# Mutating a minibinder against a bacterial PTS EIIA type-2 domain-containing protein

Target sequence: MELADFLTKEQVVTDLKASDRWEAIEELIGLLVDSGQIKPDHREAIVSIVKKRETSMSTGIGFGIGIPHASSDLIDNVTGAFGRSKDGVNFDALDNQPVNLVMLFLVPQGQFQKHLHTLAKIAKMLHKKEFRKSLEEAEDAAEMYQIIRSSQES

Starting binder sequence: MRERIQRMRDLFLEFFRKNVKDKEAVKQVEEIFDENIADLKNDEEMKFFIAVLKVGSPDVADEMKTMDDPELRERLVKIVEKADYFLRHN

In silico complex, binder last:
Amino acid sequence: MELADFLTKEQVVTDLKASDRWEAIEELIGLLVDSGQIKPDHREAIVSIVKKRETSMSTGIGFGIGIPHASSDLIDNVTGAFGRSKDGVNFDALDNQPVNLVMLFLVPQGQFQKHLHTLAKIAKMLHKKEFRKSLEEAEDAAEMYQIIRSSQES
Amino acid sequence: MRERIQRMRDLFLEFFRKNVKDKEAVKQVEEIFDENIADLKNDEEMKFFIAVLKVGSPDVADEMKTMDDPELRERLVKIVEKADYFLRHN
Repeated sequence: MELADFLTKEQVVTDLKASDRWEAIEELIGLLVDSGQIKPDHREAIVSIVKKRETSMSTGIGFGIGIPHASSDLIDNVTGAFGRSKDGVNFDALDNQPVNLVMLFLVPQGQFQKHLHTLAKIAKMLHKKEFRKSLEEAEDAAEMYQIIRSSQES
Repeated sequence: MRERIQRMRDLFLEFFRKNVKDKEAVKQVEEIFDENIADLKNDEEMKFFIAVLKVGSPDVADEMKTMDDPELRERLVKIVEKADYFLRHN
């Protein structure tokens, strides 16, 4: 499974409005509703489970990266939303720095293989500083999506 | 650098080999771990990988149904912290 397999251009936003991780979770799940990845009826439940996971330990891993996530039986297939904030999001990150790139992902409940593969692909995509910089410098969502897709060839 | 990465790998994977009965699941973890560490080239990239493990590995462990030990999640966190310590002090 590749990251580009569960993201479309419509699941990428380059101007997150959120000022903190709770708002970022709401904003990105809203993007998933608007792009048809999540039923509107499920929005509040999914926001709640992602926030619950975030409360137990921040998913701001440092390096300007947040990876808010959850598993749910409301999710049939892995999906996610990628957002950039030029101003930074207060994420209570492990390195006490703001987050500029947020990769929210949702996996089907009880499927550790999909969860593990998704996490591994996110890590492999984002561990290189130059790649993170290219995402921060992208002009629009279409370019950011193409940068993400190009990582599949590495 | 490669020696420190190997120590991290050994600590993390020994945890799964000891605590997870499903040998195919352990093999999947080993393969994915090795794929992720193959391209790590400097301390920053190693610290990035460790941070991902700190955040994500407990949730994956919960889903593997390895909770015969109710303290498994806490022990995994300690293993990841020990690996982090080796990276910072070697």

All structures and effects on binding described here come from computation, not experiment.

## K54V and E63Q

The candidate carrying K54V and E63Q scores below the starting design, our incumbent. In binder helix 3, E63 hydrogen-bonds to target S71 and H115 and rests against F112, while K54 only grazes the target. Neither replacement holds a steady contact, and the binder shifts. Glutamine has glutamate's reach without its charge, so the carboxylate may matter, although K54V could share the blame.

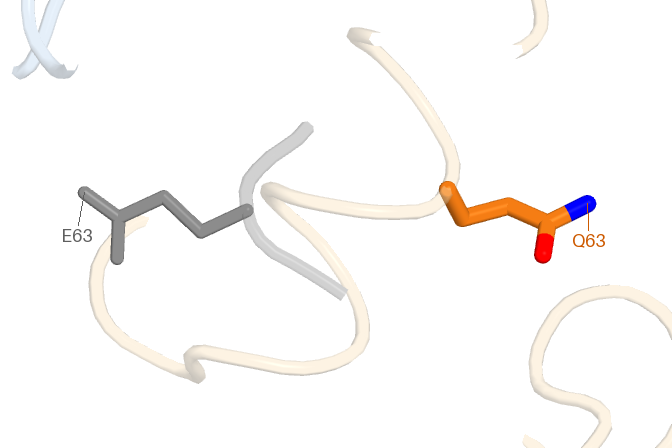
E63Q, with the old binder overlaid on the new pose and no target residue near enough to draw; close-ups show old side chains in gray, new ones in orange and target residues in blue. These views use one predicted model apiece and draw its polar contacts as dashes; the text goes by what most predictions agree on, which may be fewer bonds.

## E45W and F48L

Together, E45W and F48L are predicted to weaken binding greatly. Binder F48 sits in a largely hydrophobic patch formed by target I61, F63, A123, L126, H127 and R132, and binder E45 leans on that same H127. The candidate cannot be placed reliably, so contacts cannot tell us whether the lost phenyl ring or the bulky tryptophan costs more.

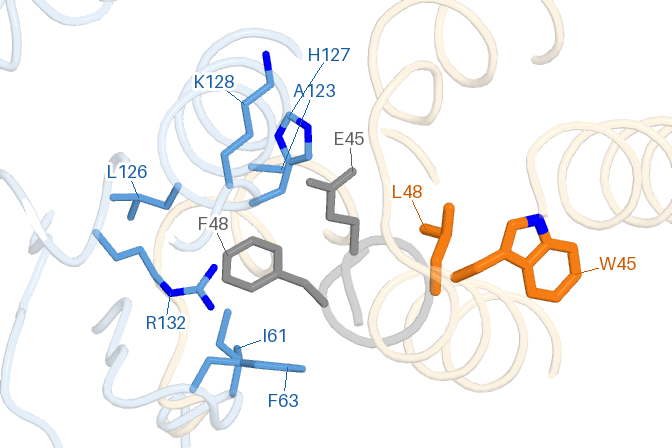
F48L and E45W, superimposed on the earlier pose near target I61, F63 and H127.

## A25S and F48G

With A25S and F48G, the design scores below the incumbent. In helix 2, binder position 25 trades packing against target F112 for a hydrogen bond to Q113. Binder G48 has no side chain to fill the hydrophobic patch and offers only a backbone hydrogen bond to target H127. Binder F49 now reaches target A123, but this probably replaces little of the lost packing.

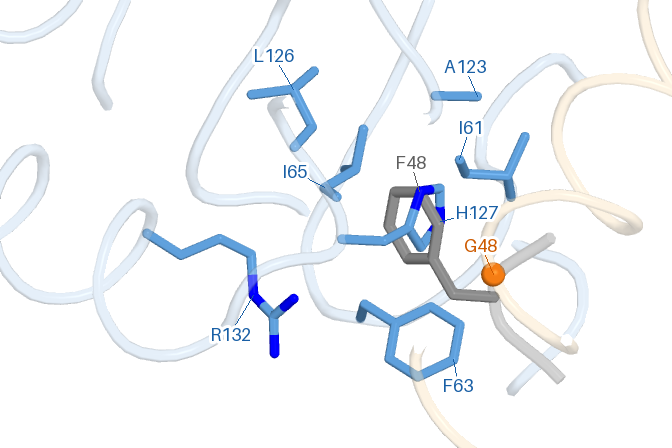
F48G beside target I61, F63, L126 and H127.

## F48D and E63A

Combining F48D with E63A is predicted to destabilize the complex severely, and no dependable pose emerges. Judging from the incumbent, aspartate would bring charge into a mostly nonpolar patch, while alanine would forfeit the hydrogen bonds to target S71 and H115. Both ends of binder helix 3 may lose their hold at once.

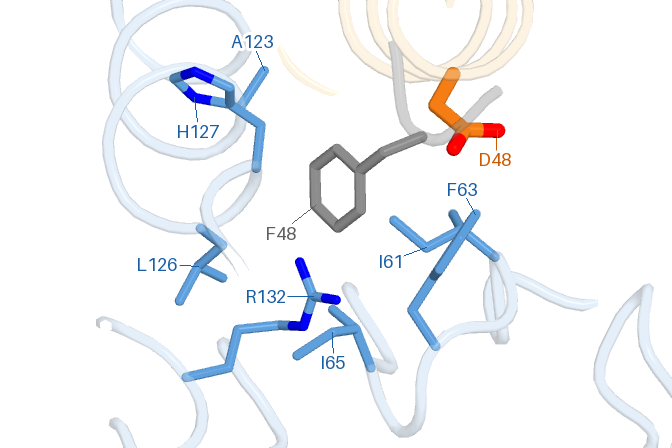
F48D, placed on the earlier pose among target I61, F63, I65 and L126.

## V60F and E63Y

The aromatic pair V60F and E63Y scores below the incumbent. Binder V60 nestles against target F112, H115 and L116, whereas F60 touches only F112. Binder Y63 also contacts only target F112, giving up the glutamate's hydrogen bonds. Larger side chains do not automatically pack more extensively.

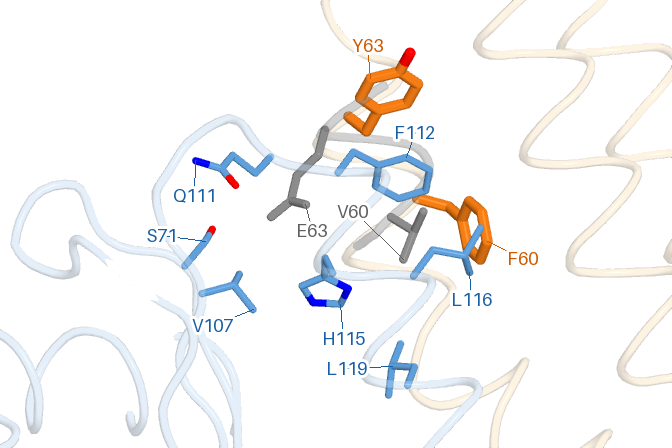
E63Y and V60F near target S71, F112, H115 and L116.

## A25L and E45D

A25L with E45D is predicted to weaken binding. Binder position 25 moves its contact from target F112 to Q113, and position 45 hydrogen-bonds to target H127 instead of packing against it. Nearby, binder E44 loses its salt bridge to target R132, and binder L40 leaves target H127. Even a pair that conserves charge can rearrange its neighbors.

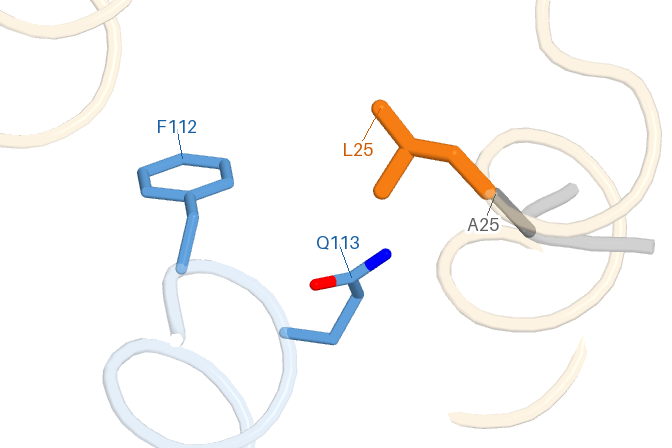
A25L with target F112 and Q113.

## I32V and E45K

The candidate with I32V and E45K scores far below the incumbent. Valine shortens a helix 2 side chain that lies against target L116 and H117, and lysine reverses a charge beside target H127. Repulsion from the target's nearby lysines is plausible, but without a trustworthy pose the cause stays open.

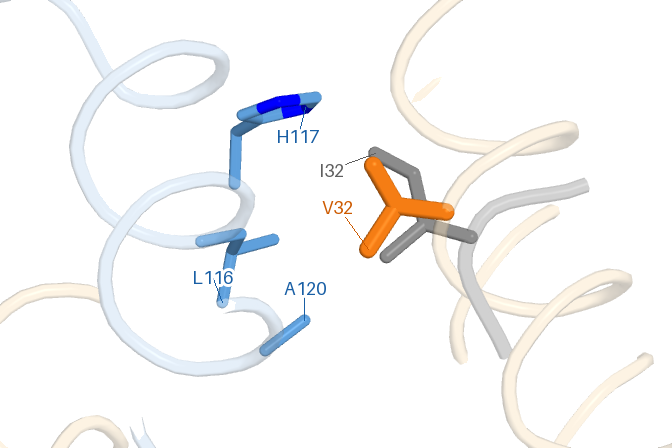
I32V with target L116, H117 and A120.

## F12L and E63D

F12L and E63D are predicted to strengthen binding, and both are carried forward in a new incumbent. Binder position 12, in helix 1, has no persistent target contact before or after. Binder D63 keeps the hydrogen bonds to target S71 and H115 and adds one to the backbone of G110. The shorter carboxylate seems to fit this polar site more closely, though an indirect contribution from F12L remains possible.

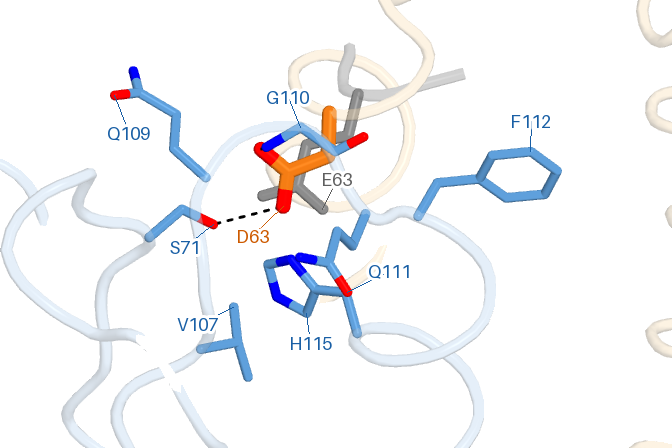
E63D among target S71, G110, F112 and H115.

## F16L and D63A

Adding F16L and D63A is predicted to destabilize the complex greatly. In the incumbent, F16 of helix 1 lies against target F112 and L116. The binder now shifts, and neither of its new residues keeps a steady contact. Losing nonpolar packing and the aspartate's hydrogen bonds around the same target helix may explain the size of the drop.

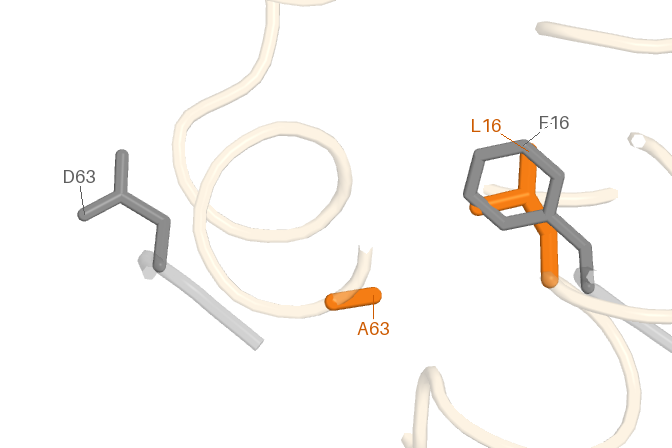
D63A and F16L, with the old binder overlaid on the new pose and no target residue within drawing distance.

## F16L and Q28E

Paired with Q28E, F16L scores below the incumbent. Binder position 16 again loses target F112 and L116. Binder E28 retains the glutamine's hydrogen bond to target Q113 and adds one to H117, but the salt bridge from binder E35 to target K121 disappears. The added polar contacts apparently fall short of covering these losses.

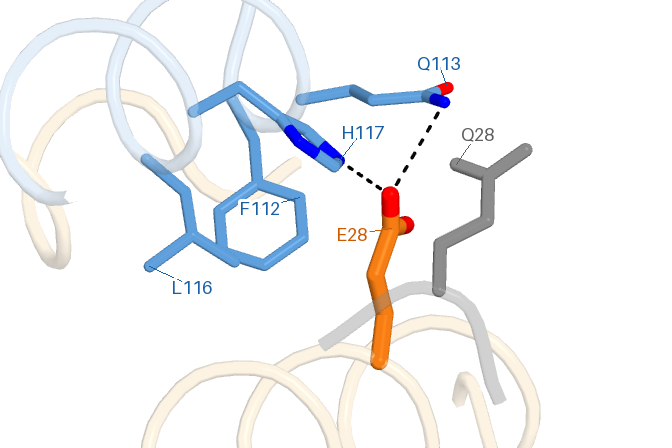
Q28E near target Q113 and H117.

## Q28E and D63A

Weaker binding is predicted for Q28E with D63A. Binder position 28 hydrogen-bonds to target Q113 either way. Binder A63 still touches target G110 and F112, but its methyl group cannot reproduce the aspartate's hydrogen bonds. Their loss is the likelier cause, although neither mutation is tested alone.

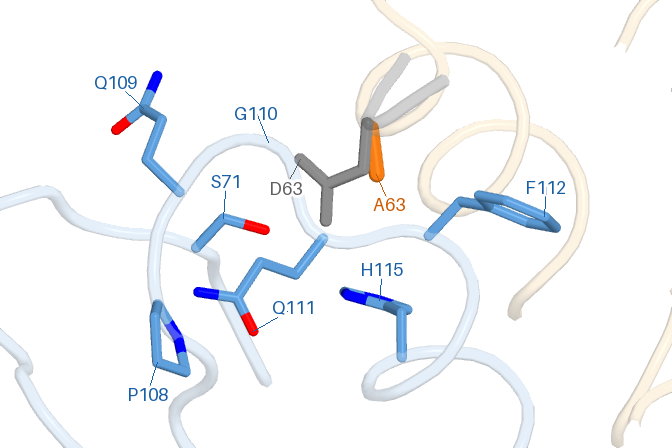
D63A beside target S71, G110, F112 and H115.

## A25V and E44W

The A25V and E44W candidate scores below the incumbent. Binder V25 reaches target F112 as well as Q113. At the start of helix 3, binder W44 keeps the contact with target F63 but cannot form the glutamate's salt bridge to R132. Extra hydrophobic surface seems a poor exchange for that charge pair.

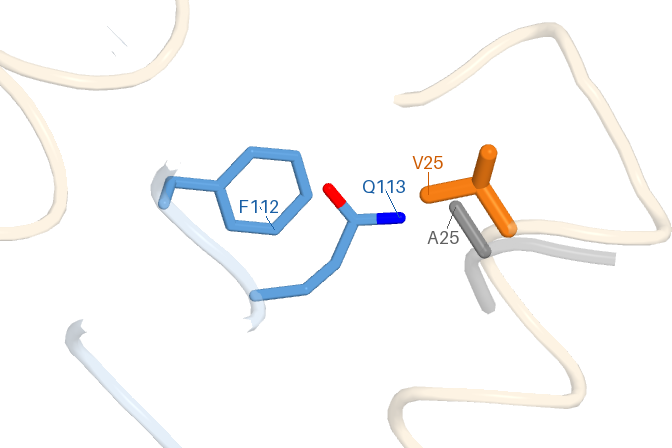
A25V with target F112 and Q113.

## E45F and F49I

E45F and F49I are predicted to weaken binding sharply. Locally, packing grows: binder F45 spreads over target A123, K124 and H127, and binder I49 settles against target A123, which the old phenylalanine only brushed. These gains do not explain the result. The cost may lie in removing an acid near target lysines, or in helix 2, where binder F33, E35 and N36 all lose contacts.

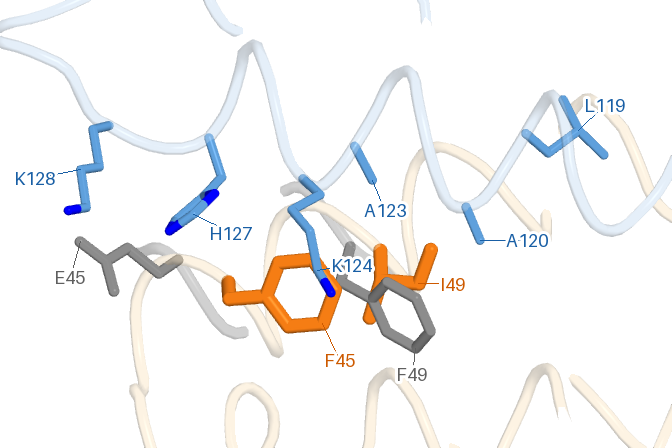
E45F and F49I facing target A123, K124, H127 and K128.

## F48V and D63Y

With F48V and D63Y, the candidate scores far below the incumbent and has no reliable placement. Valine is presumably too short to span the patch around target I61 and L126, while tyrosine puts a large neutral ring where a compact acid met target S71 and H115. Their separate costs are unknown.

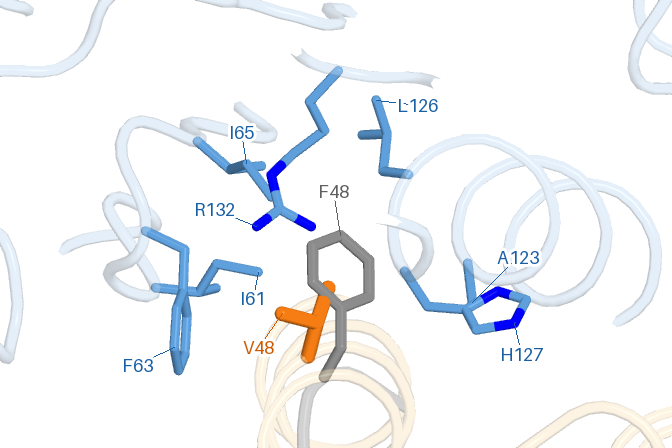
F48V, superimposed on the earlier pose near target I61, F63, I65 and L126.

## F16L and P58A

F16L with P58A is predicted to stabilize the complex greatly, and both mutations are kept. Binder L16 now packs against target Q113 as well as F112 and L116. Binder A58 meets target M57, where proline made no lasting contact. Helix 1 engages further, with binder L12 on target L116 and binder F15 on target F112, while helix 2 gives up its contacts with target L116.

Proline lacks the backbone hydrogen that a regular helix needs, so alanine may let helix 3 settle differently. Because F16L also appears in two lower-scoring candidates, either P58A or the combination is the probable source of the gain.

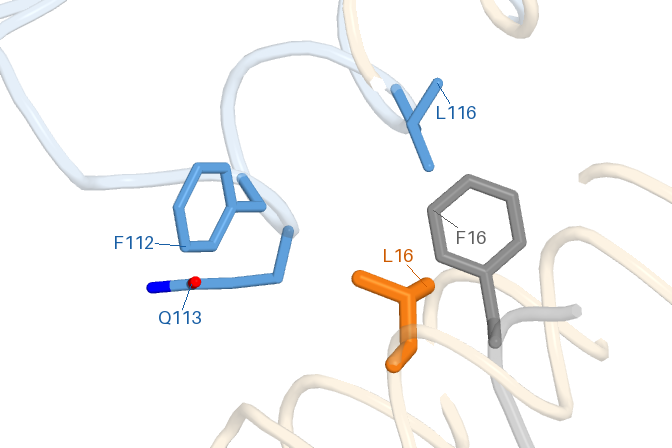
F16L beside target F112, Q113 and L116, with the old binder overlaid on the new pose.

## The design with F12L, F16L, P58A and E63D

The best-scoring design carries these four mutations and scores far above the start.

Final sequence: MRERIQRMRDLLLEFLRKNVKDKEAVKQVEEIFDENIADLKNDEEMKFFIAVLKVGSADVADDMKTMDDPELRERLVKIVEKADYFLRHN

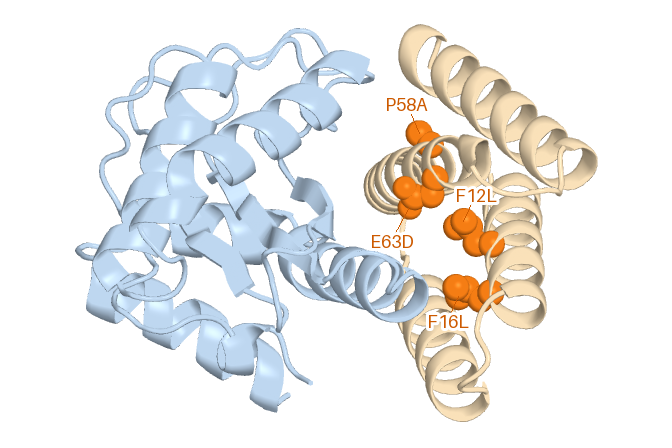
The whole final complex, with the target in pale blue, the binder in pale orange and side chains that differ from the start as orange spheres.

## What this target wants from a binder

The predictions favor a nonpolar face on binder helix 3, with F48 in the patch around target I61, F63 and L126, supported by binder V52, V55 and a compact V60. They also favor alanine at binder position 58 combined with leucine at 16, in a design where binder L12, F15 and L16 cover target F112 and L116.

Acidic side chains border this packing. In the final model, binder E44 pairs with target R132, binder D39 and E45 with target K128, binder E35 with target K124, and binder D59 with target R53. Aspartate is the favored residue at binder position 63, although it ends up only packing against target F112, so its earlier hydrogen bonds may not be essential.

The predictions argue against shrinking or charging binder F48, removing the acids at 44, 45 or 63, and placing aromatics at 60 and 63. Since the mutations come in pairs, each of these preferences is an inference.